The target is the bacterial FeS assembly protein IscX.

Target sequence: MELKWDQAEEIAEVLAENHPGLNPLQARFTDLRQWVIDLDEFGDEPSAASEGKLEAIQMAWHELYKENGGE

Starting minibinder sequence: SLEEELKRLLKEKGELLPQIAEDKGYIELIKKAKNKGDKMAAIKLKWTVDRAEMRGADPETVDKAMETALKVIETLNKIARQ

In silico complex, binder last:
Amino acid sequence: MELKWDQAEEIAEVLAENHPGLNPLQARFTDLRQWVIDLDEFGDEPSAASEGKLEAIQMAWHELYKENGGE
Amino acid sequence: SLEEELKRLLKEKGELLPQIAEDKGYIELIKKAKNKGDKMAAIKLKWTVDRAEMRGADPETVDKAMETALKVIETLNKIARQ
């Protein structure tokens, strides 16, 4: 299935797999945006990335990071 | 001391954010981070720098502001563990 910008939890799962051990808060939105666009699963408009959507993705990824023993 | 370090970092961040952010709400976020140890307030301060970068703010100012924001978050984590 194609991932869309508003599927923050699904995107976060793929990012966590691609960046194991990375503290998500260390990612700048500019890097985060590009990493999402470059996912093979991604199928939304690159220009439709909004700041609110990136915030949601980063927080979903941070929750996974904490569940896996991260700080 | 870690408390003195946090005070310096929050002052520095407060001085940088007006240069790159137009939203006075960040001042209240700085106060919450300083006075309450509110980690979410510190994350929102980091996001303010991210938004400025996305909107084309000066790269050197963004880099310095981001370094400071991440240090605030790290310092709050250290204080919580004391």
């Amino acid at each position: 299935m194609e991932l869309k910008w508003d599927q923050a939890e699904e995107i976060a799962e793929v990012l966590a797999e691609n960046h194991p051990g990375l503290n998500p808060l260390q990612a700048r939105f500019t890097d985060l945006r590009q990493w999402v666009i470059d996912l093979d699963e991604f199928g939304d408009e690159p220009s439709a990335a909004s700041e609110g959507k990136l915030e949601a993705i980063q927080m979903a990824w941070h929750e996974l990071y904490k569940e896996n023993g991260g700080e | 001391s870690l408390e003195e370090e946090l005070k310096r970092l929050l002052k520095e961040k407060g001085e940088l954010l007006p240069q790159i952010a137009e939203d006075k709400g960040y001042i209240e976020l700085i106060k919450k981070a300083k006075n309450k140890g509110d980690k979410m307030a510190a994350i929102k301060l980091k996001w303010t720098v991210d938004r400025a970068e996305m909107r084309g703010a000066d790269p050197e100012t963004v880099d310095k502001a981001m370094e400071t924001a991440l240090k605030v978050i790290e310092t709050l984590n250290k204080i919580a563990r004391q």

All structures and binding outcomes here come from computational prediction, and none has been measured.

The first step makes the mutation W47Y in binder helix 3, where the tryptophan lies against target F29, E55 and M59 and hydrogen-bonds to target Q58. The change is predicted to help binding and is carried forward. Tyrosine touches all four residues without that hydrogen bond, while binder M54 reaches target E51 and binder I73 reaches target L25. The smaller ring may let its neighbors settle closer.

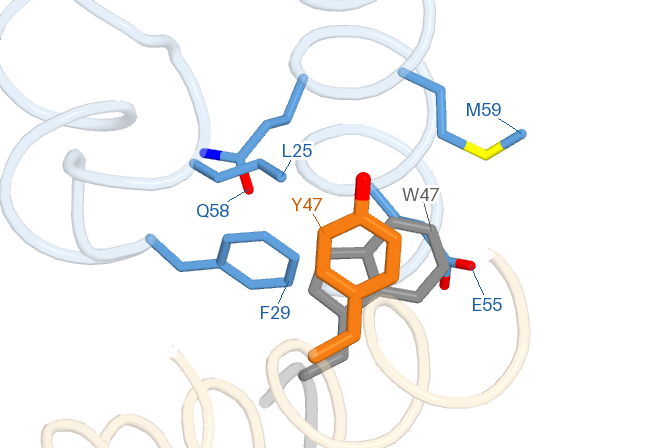
W47Y beside target F29, E55, Q58 and M59, with the old side chain gray, the new one orange and target residues blue. Here and below, any dashes link polar atoms that lie close in one sampled model; the text goes by what most predictions agree on, which may be fewer bonds.

The next step combines R51H, M54H and D63Y. Binder R51 touches target E51, binder M54 touches target F29, E51 and L54, and binder D63 forms a salt bridge with target R28. Judged against the best design so far, the set confers greatly diminished predicted binding and is dropped. No reliable pose emerges. Lost charge pairing and nonpolar contact are plausible causes, but their effects cannot be separated.

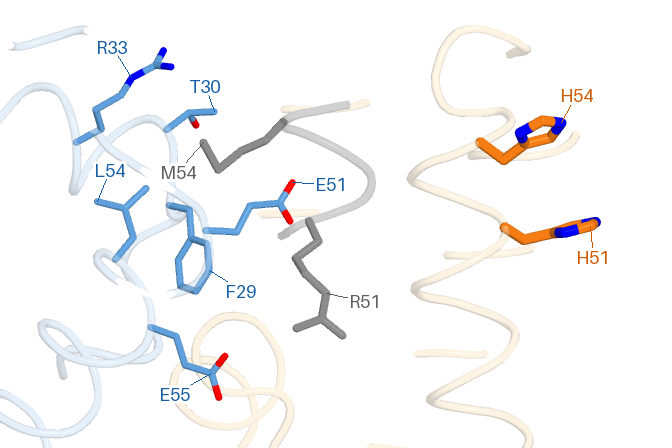
R51H and M54H, overlaid on the earlier pose, near target F29, E51, L54 and E55.

D50Y replaces a helix 3 aspartate that touches target R28 and F29 and hydrogen-bonds to the F29 backbone. In this variant the modelled association is far weaker, so aspartate stays. Tyrosine meets target F29, T30 and L54 without the backbone bond, and the pose shifts, separating binder Y47 from target E55, Q58 and M59. The short carboxylate probably helps hold the helix in register.

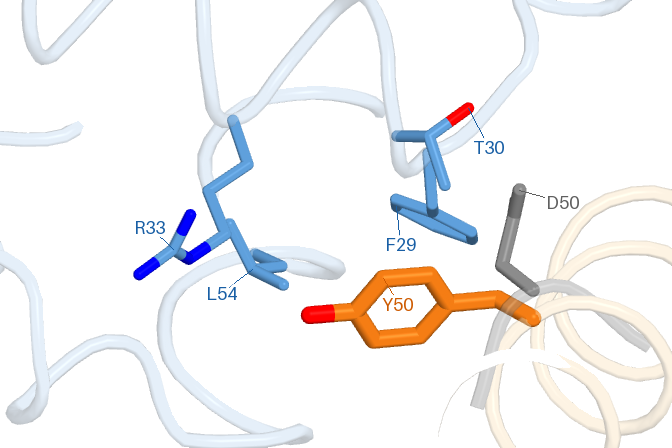
D50Y near target F29, T30, R33 and L54, with the old binder overlaid on the new pose.

Y47F, D50R and M66E together alter the ring lying on target F29, E55, Q58 and M59, the aspartate bonded to the target backbone, and a methionine resting on target R28. They are predicted to hurt binding severely and are discarded. The binder cannot be placed with confidence. Arginine cannot accept a hydrogen bond as aspartate does, which may contribute.

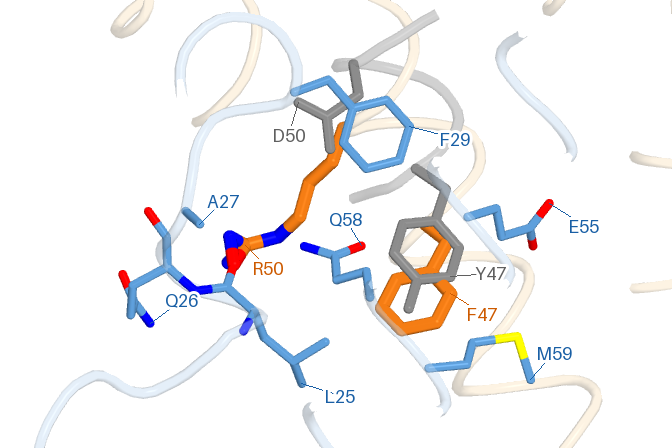
Y47F and D50R near target A27, F29, Q58 and M59.

Y47F next appears with E28V and R81K. Binder Y47 covers the patch around target F29, binder E28 has no stable target contact, and binder R81 pairs with target E71. The combination confers diminished predicted binding and is not kept. Phenylalanine retains the tyrosine's partners, whereas K81 loses the salt bridge. Either that loss or the missing hydroxyl could matter, and E28V is not excluded.

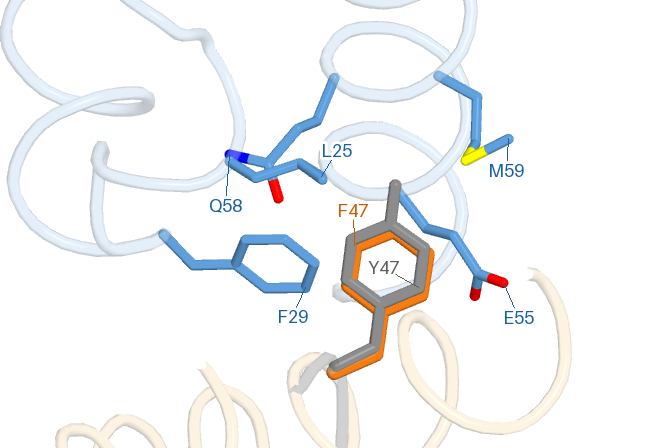
Y47F among target L25, F29, E55, Q58 and M59.

Another step joins D50E, R55N and N77R. Binder D50 bonds to the backbone of target F29, binder R55 pairs with target E51, and binder N77 touches and hydrogen-bonds to target E71. The variant's computed association is far weaker, and it is set aside. With no dependable pose, the cause is uncertain, although the longer glutamate may misplace the carboxylate despite preserving its charge.

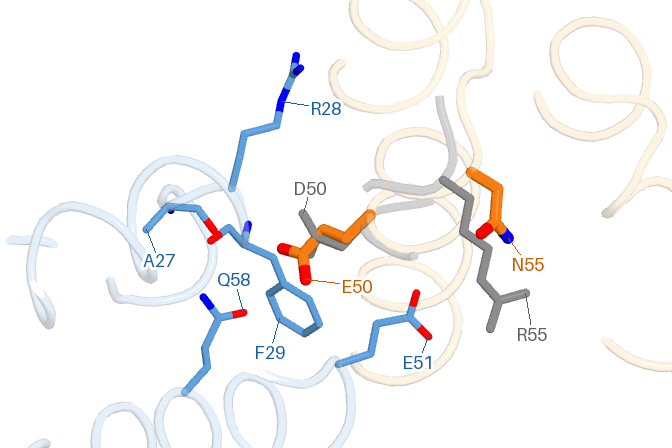
D50E and R55N, overlaid on the earlier pose, near target R28, F29 and E51.

K13L and I27L change residues in binder helices 1 and 2 that lack steady target contacts, while Y47W reverts the ring beside target F29. Together they are predicted to help binding, and all three are kept. W47 regains its hydrogen bond to target Q58, binder I43 meets target M59, and binder L70 meets target Q26. Because tyrosine is favored in the first step, the leucines may act indirectly, perhaps by stabilizing the fold, though neither is tested alone.

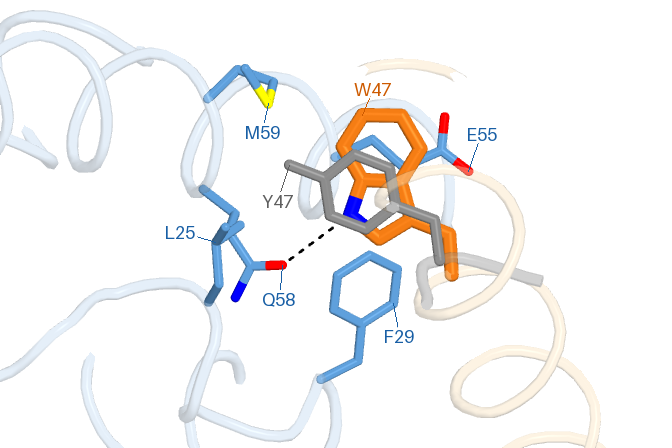
Y47W among target L25, F29, E55, Q58 and M59.

W47F then exchanges that tryptophan, which touches target F29, E55 and M59 and bonds to Q58, for a smaller ring. Judged against the best design so far, it confers essentially no change in predicted binding, and W47 remains. Phenylalanine contacts all four residues, and binder K44 gains a salt bridge to target E55. Aromatic coverage appears more important here than the ring's hydrogen bond.

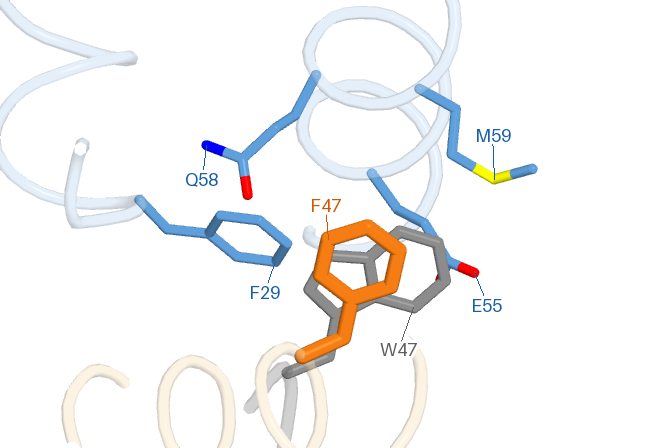
W47F beside target F29, E55, Q58 and M59.

V62W enlarges a helix 4 residue that only grazes target R28. The modelled association is weaker in this variant, so valine is retained. Tryptophan does rest against R28, but binder K39, M40 and I73 lose their contacts with target E71, M59 and L25, respectively. Accommodating the bulk seems to loosen other parts of the interface.

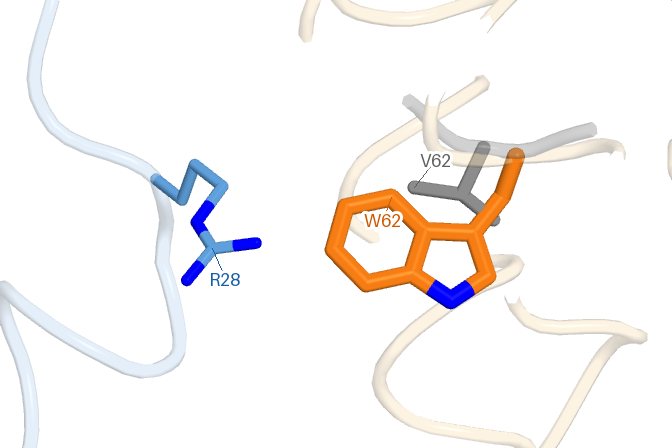
V62W beside target R28.

The following step introduces G37Y in a loop and T61I and I73K in helix 4. Of the original residues, only I73 steadily contacts the target, at L25. The set is predicted to help binding and is carried forward. K73 still touches L25 and adds a hydrogen bond to the backbone of target E71, while binder L70 moves from target Q26 to L25. Lysine plausibly suits the site by combining a nonpolar stem with a polar tip, although Y37 and I61 could contribute without direct contact.

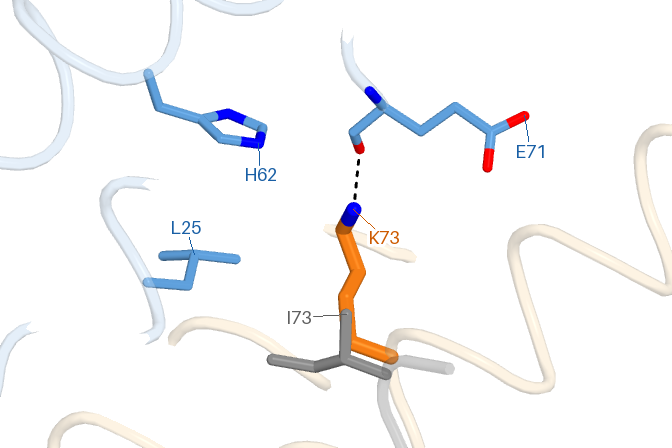
I73K near target L25, H62 and E71.

K46F replaces a helix 3 lysine that hydrogen-bonds to target Q58 and the backbone of target A27. It confers sharply diminished predicted binding and is rejected. No trustworthy pose results. A phenyl ring can donate neither hydrogen bond and probably crowds this polar site.

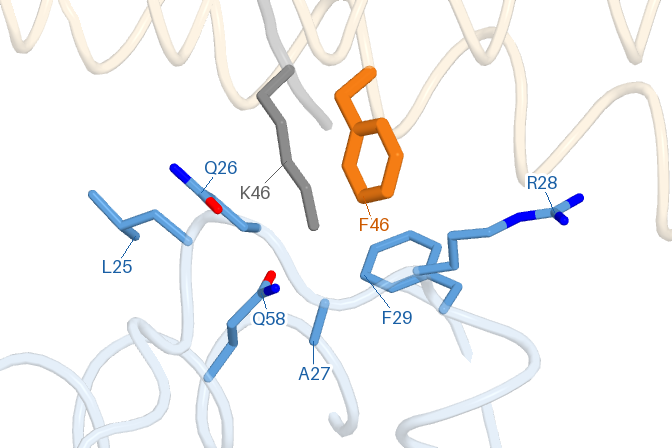
K46F near target A27, F29 and Q58.

R81F alters the arginine near the binder's C-terminus that lies against target E71 and pairs with its charge. The variant's computed association is about as strong as in the best design so far, which stays unchanged. F81 makes no lasting contact, but binder K73 trades its backbone bond for a salt bridge with E71, possibly compensating.

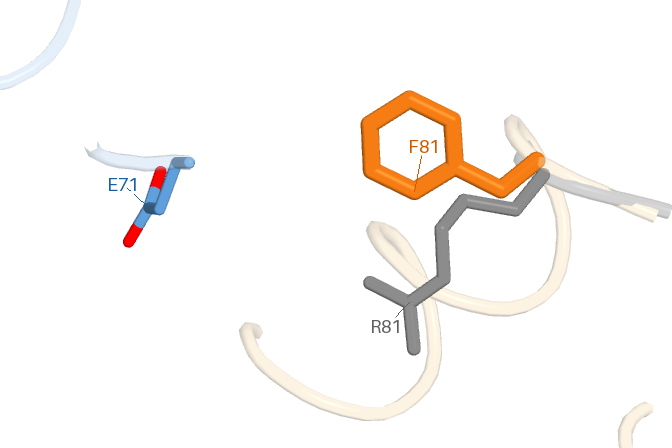
R81F near target E71.

I43W, W47A and K73V are made together. Binder I43 touches target L25 and M59, binder W47 covers the target's F29 patch, and binder K73 links target L25 and E71. The mutations are predicted to hurt binding greatly and are dropped. W43 touches target L25 and Q26, but A47 and V73 have no steady partners, and binder K46 and R51 lose their bonds to target Q58 and E55, respectively. Removal of the ring at 47 is one likely contributor.

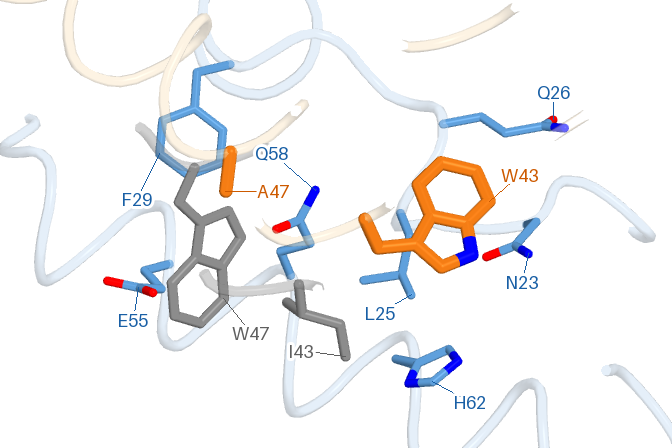
I43W and W47A near target L25, Q26, F29 and Q58.

W47V alone places a small branched residue where tryptophan spans target F29, E55, Q58 and M59. Against the best design so far, it confers much poorer predicted binding and is not adopted. Valine reaches only F29, and binder M40 and K46 lose hold of target M59 and Q58, respectively. Since all three aromatic residues tried span this patch, hydrophobicity without a broad ring appears insufficient.

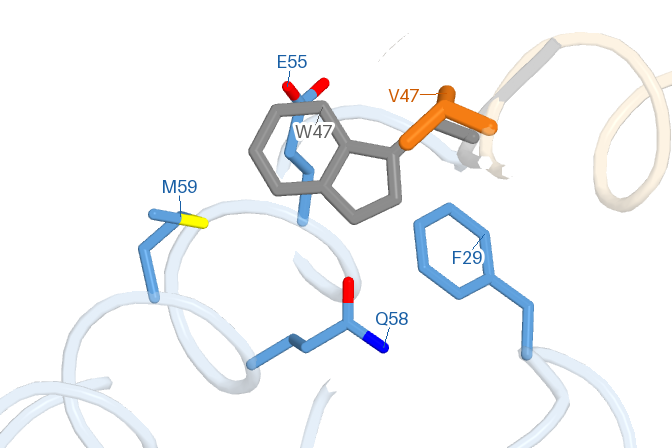
W47V beside target F29, E55, Q58 and M59.

E53Q neutralizes a helix 3 glutamate that pairs with target R28 and touches target T30. The modelled association is about equally strong, and E53 is left in place. Glutamine keeps the T30 contact but loses the salt bridge, which may be dispensable because binder D63 also pairs with R28.

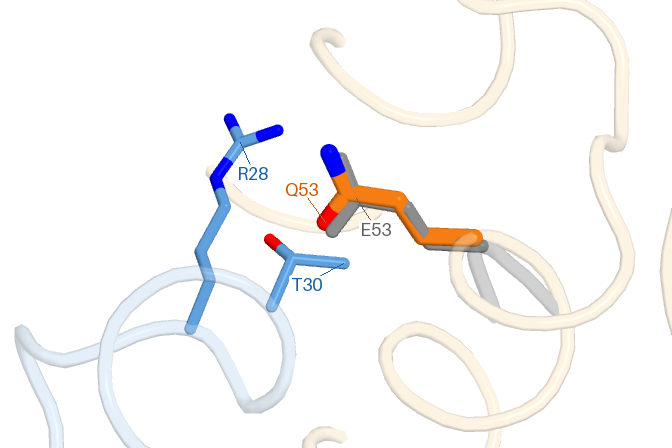
E53Q beside target R28 and T30.

M66D puts an acid in helix 4 where methionine leans on target R28. It is predicted to hurt binding, so methionine stays. Aspartate touches R28 without forming a salt bridge, and the contacts of binder M40 with target M59 and binder K46 with target Q58 disappear. This site seems to favor a long nonpolar chain alongside the arginine over a short opposite charge.

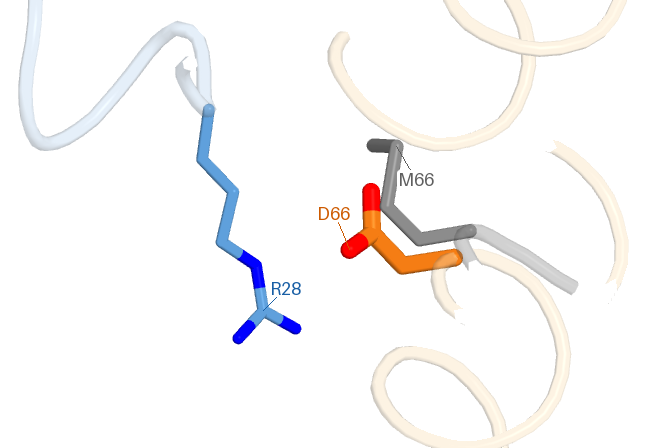
M66D beside target R28.

E53W, D63W and M66D change three binder residues around target R28: two form salt bridges with it, and the methionine lies against it. The set confers greatly diminished predicted binding and is discarded. No convincing pose is found. M66D is already unfavorable alone, and replacing both charge partners with bulky rings probably adds to the cost.

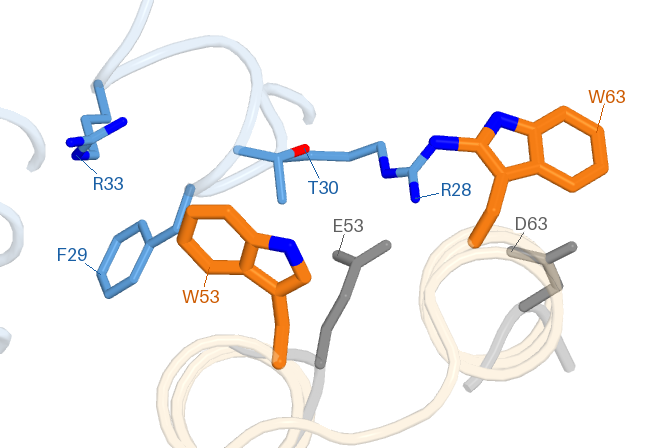
E53W and D63W near target R28, F29, T30 and R33.

The best design overall carries K13L, I27L, G37Y, T61I and I73K, and its predicted binding is far better than that of the starting design.

Final sequence: SLEEELKRLLKELGELLPQIAEDKGYLELIKKAKNKYDKMAAIKLKWTVDRAEMRGADPEIVDKAMETALKVKETLNKIARQ

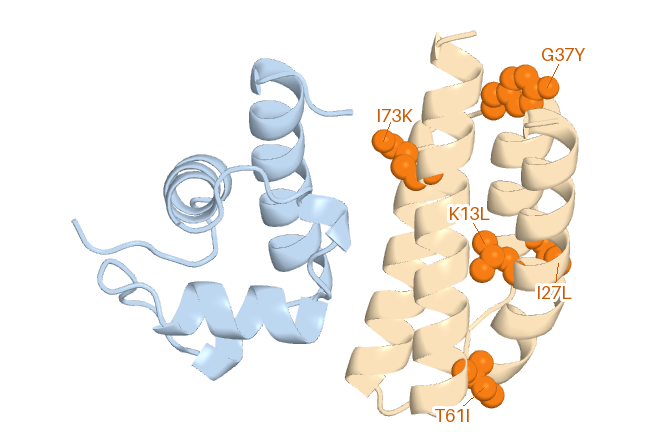
The final complex, with the target pale blue, the binder pale orange and side chains that differ from the start shown as orange spheres.

The predictions favor an interface centered on binder helix 3. Position 47 needs an aromatic ring across target F29, E55, Q58 and M59, and tryptophan, tyrosine and phenylalanine all provide it. Beside it, binder K46 supplies hydrogen bonds to target A27 and Q58, and the short binder D50 engages the backbone of target F29. Every variant that replaces either has far weaker predicted binding.

Around this center, the favored designs offer target R28 a methionine at binder position 66 and at least one acidic partner. They also keep binder R51 and R55 opposite target E55 and E51, although neither arginine is tested alone. Lysine at binder position 73 links target L25 and E71, but it shares credit with mutations outside the interface. The charges at binder positions 53 and 81 appear individually dispensable. The predictions disfavor small residues at binder position 47, tryptophan at 62, aspartate at 66, and aromatic rings in place of the polar anchors at 46 and 50.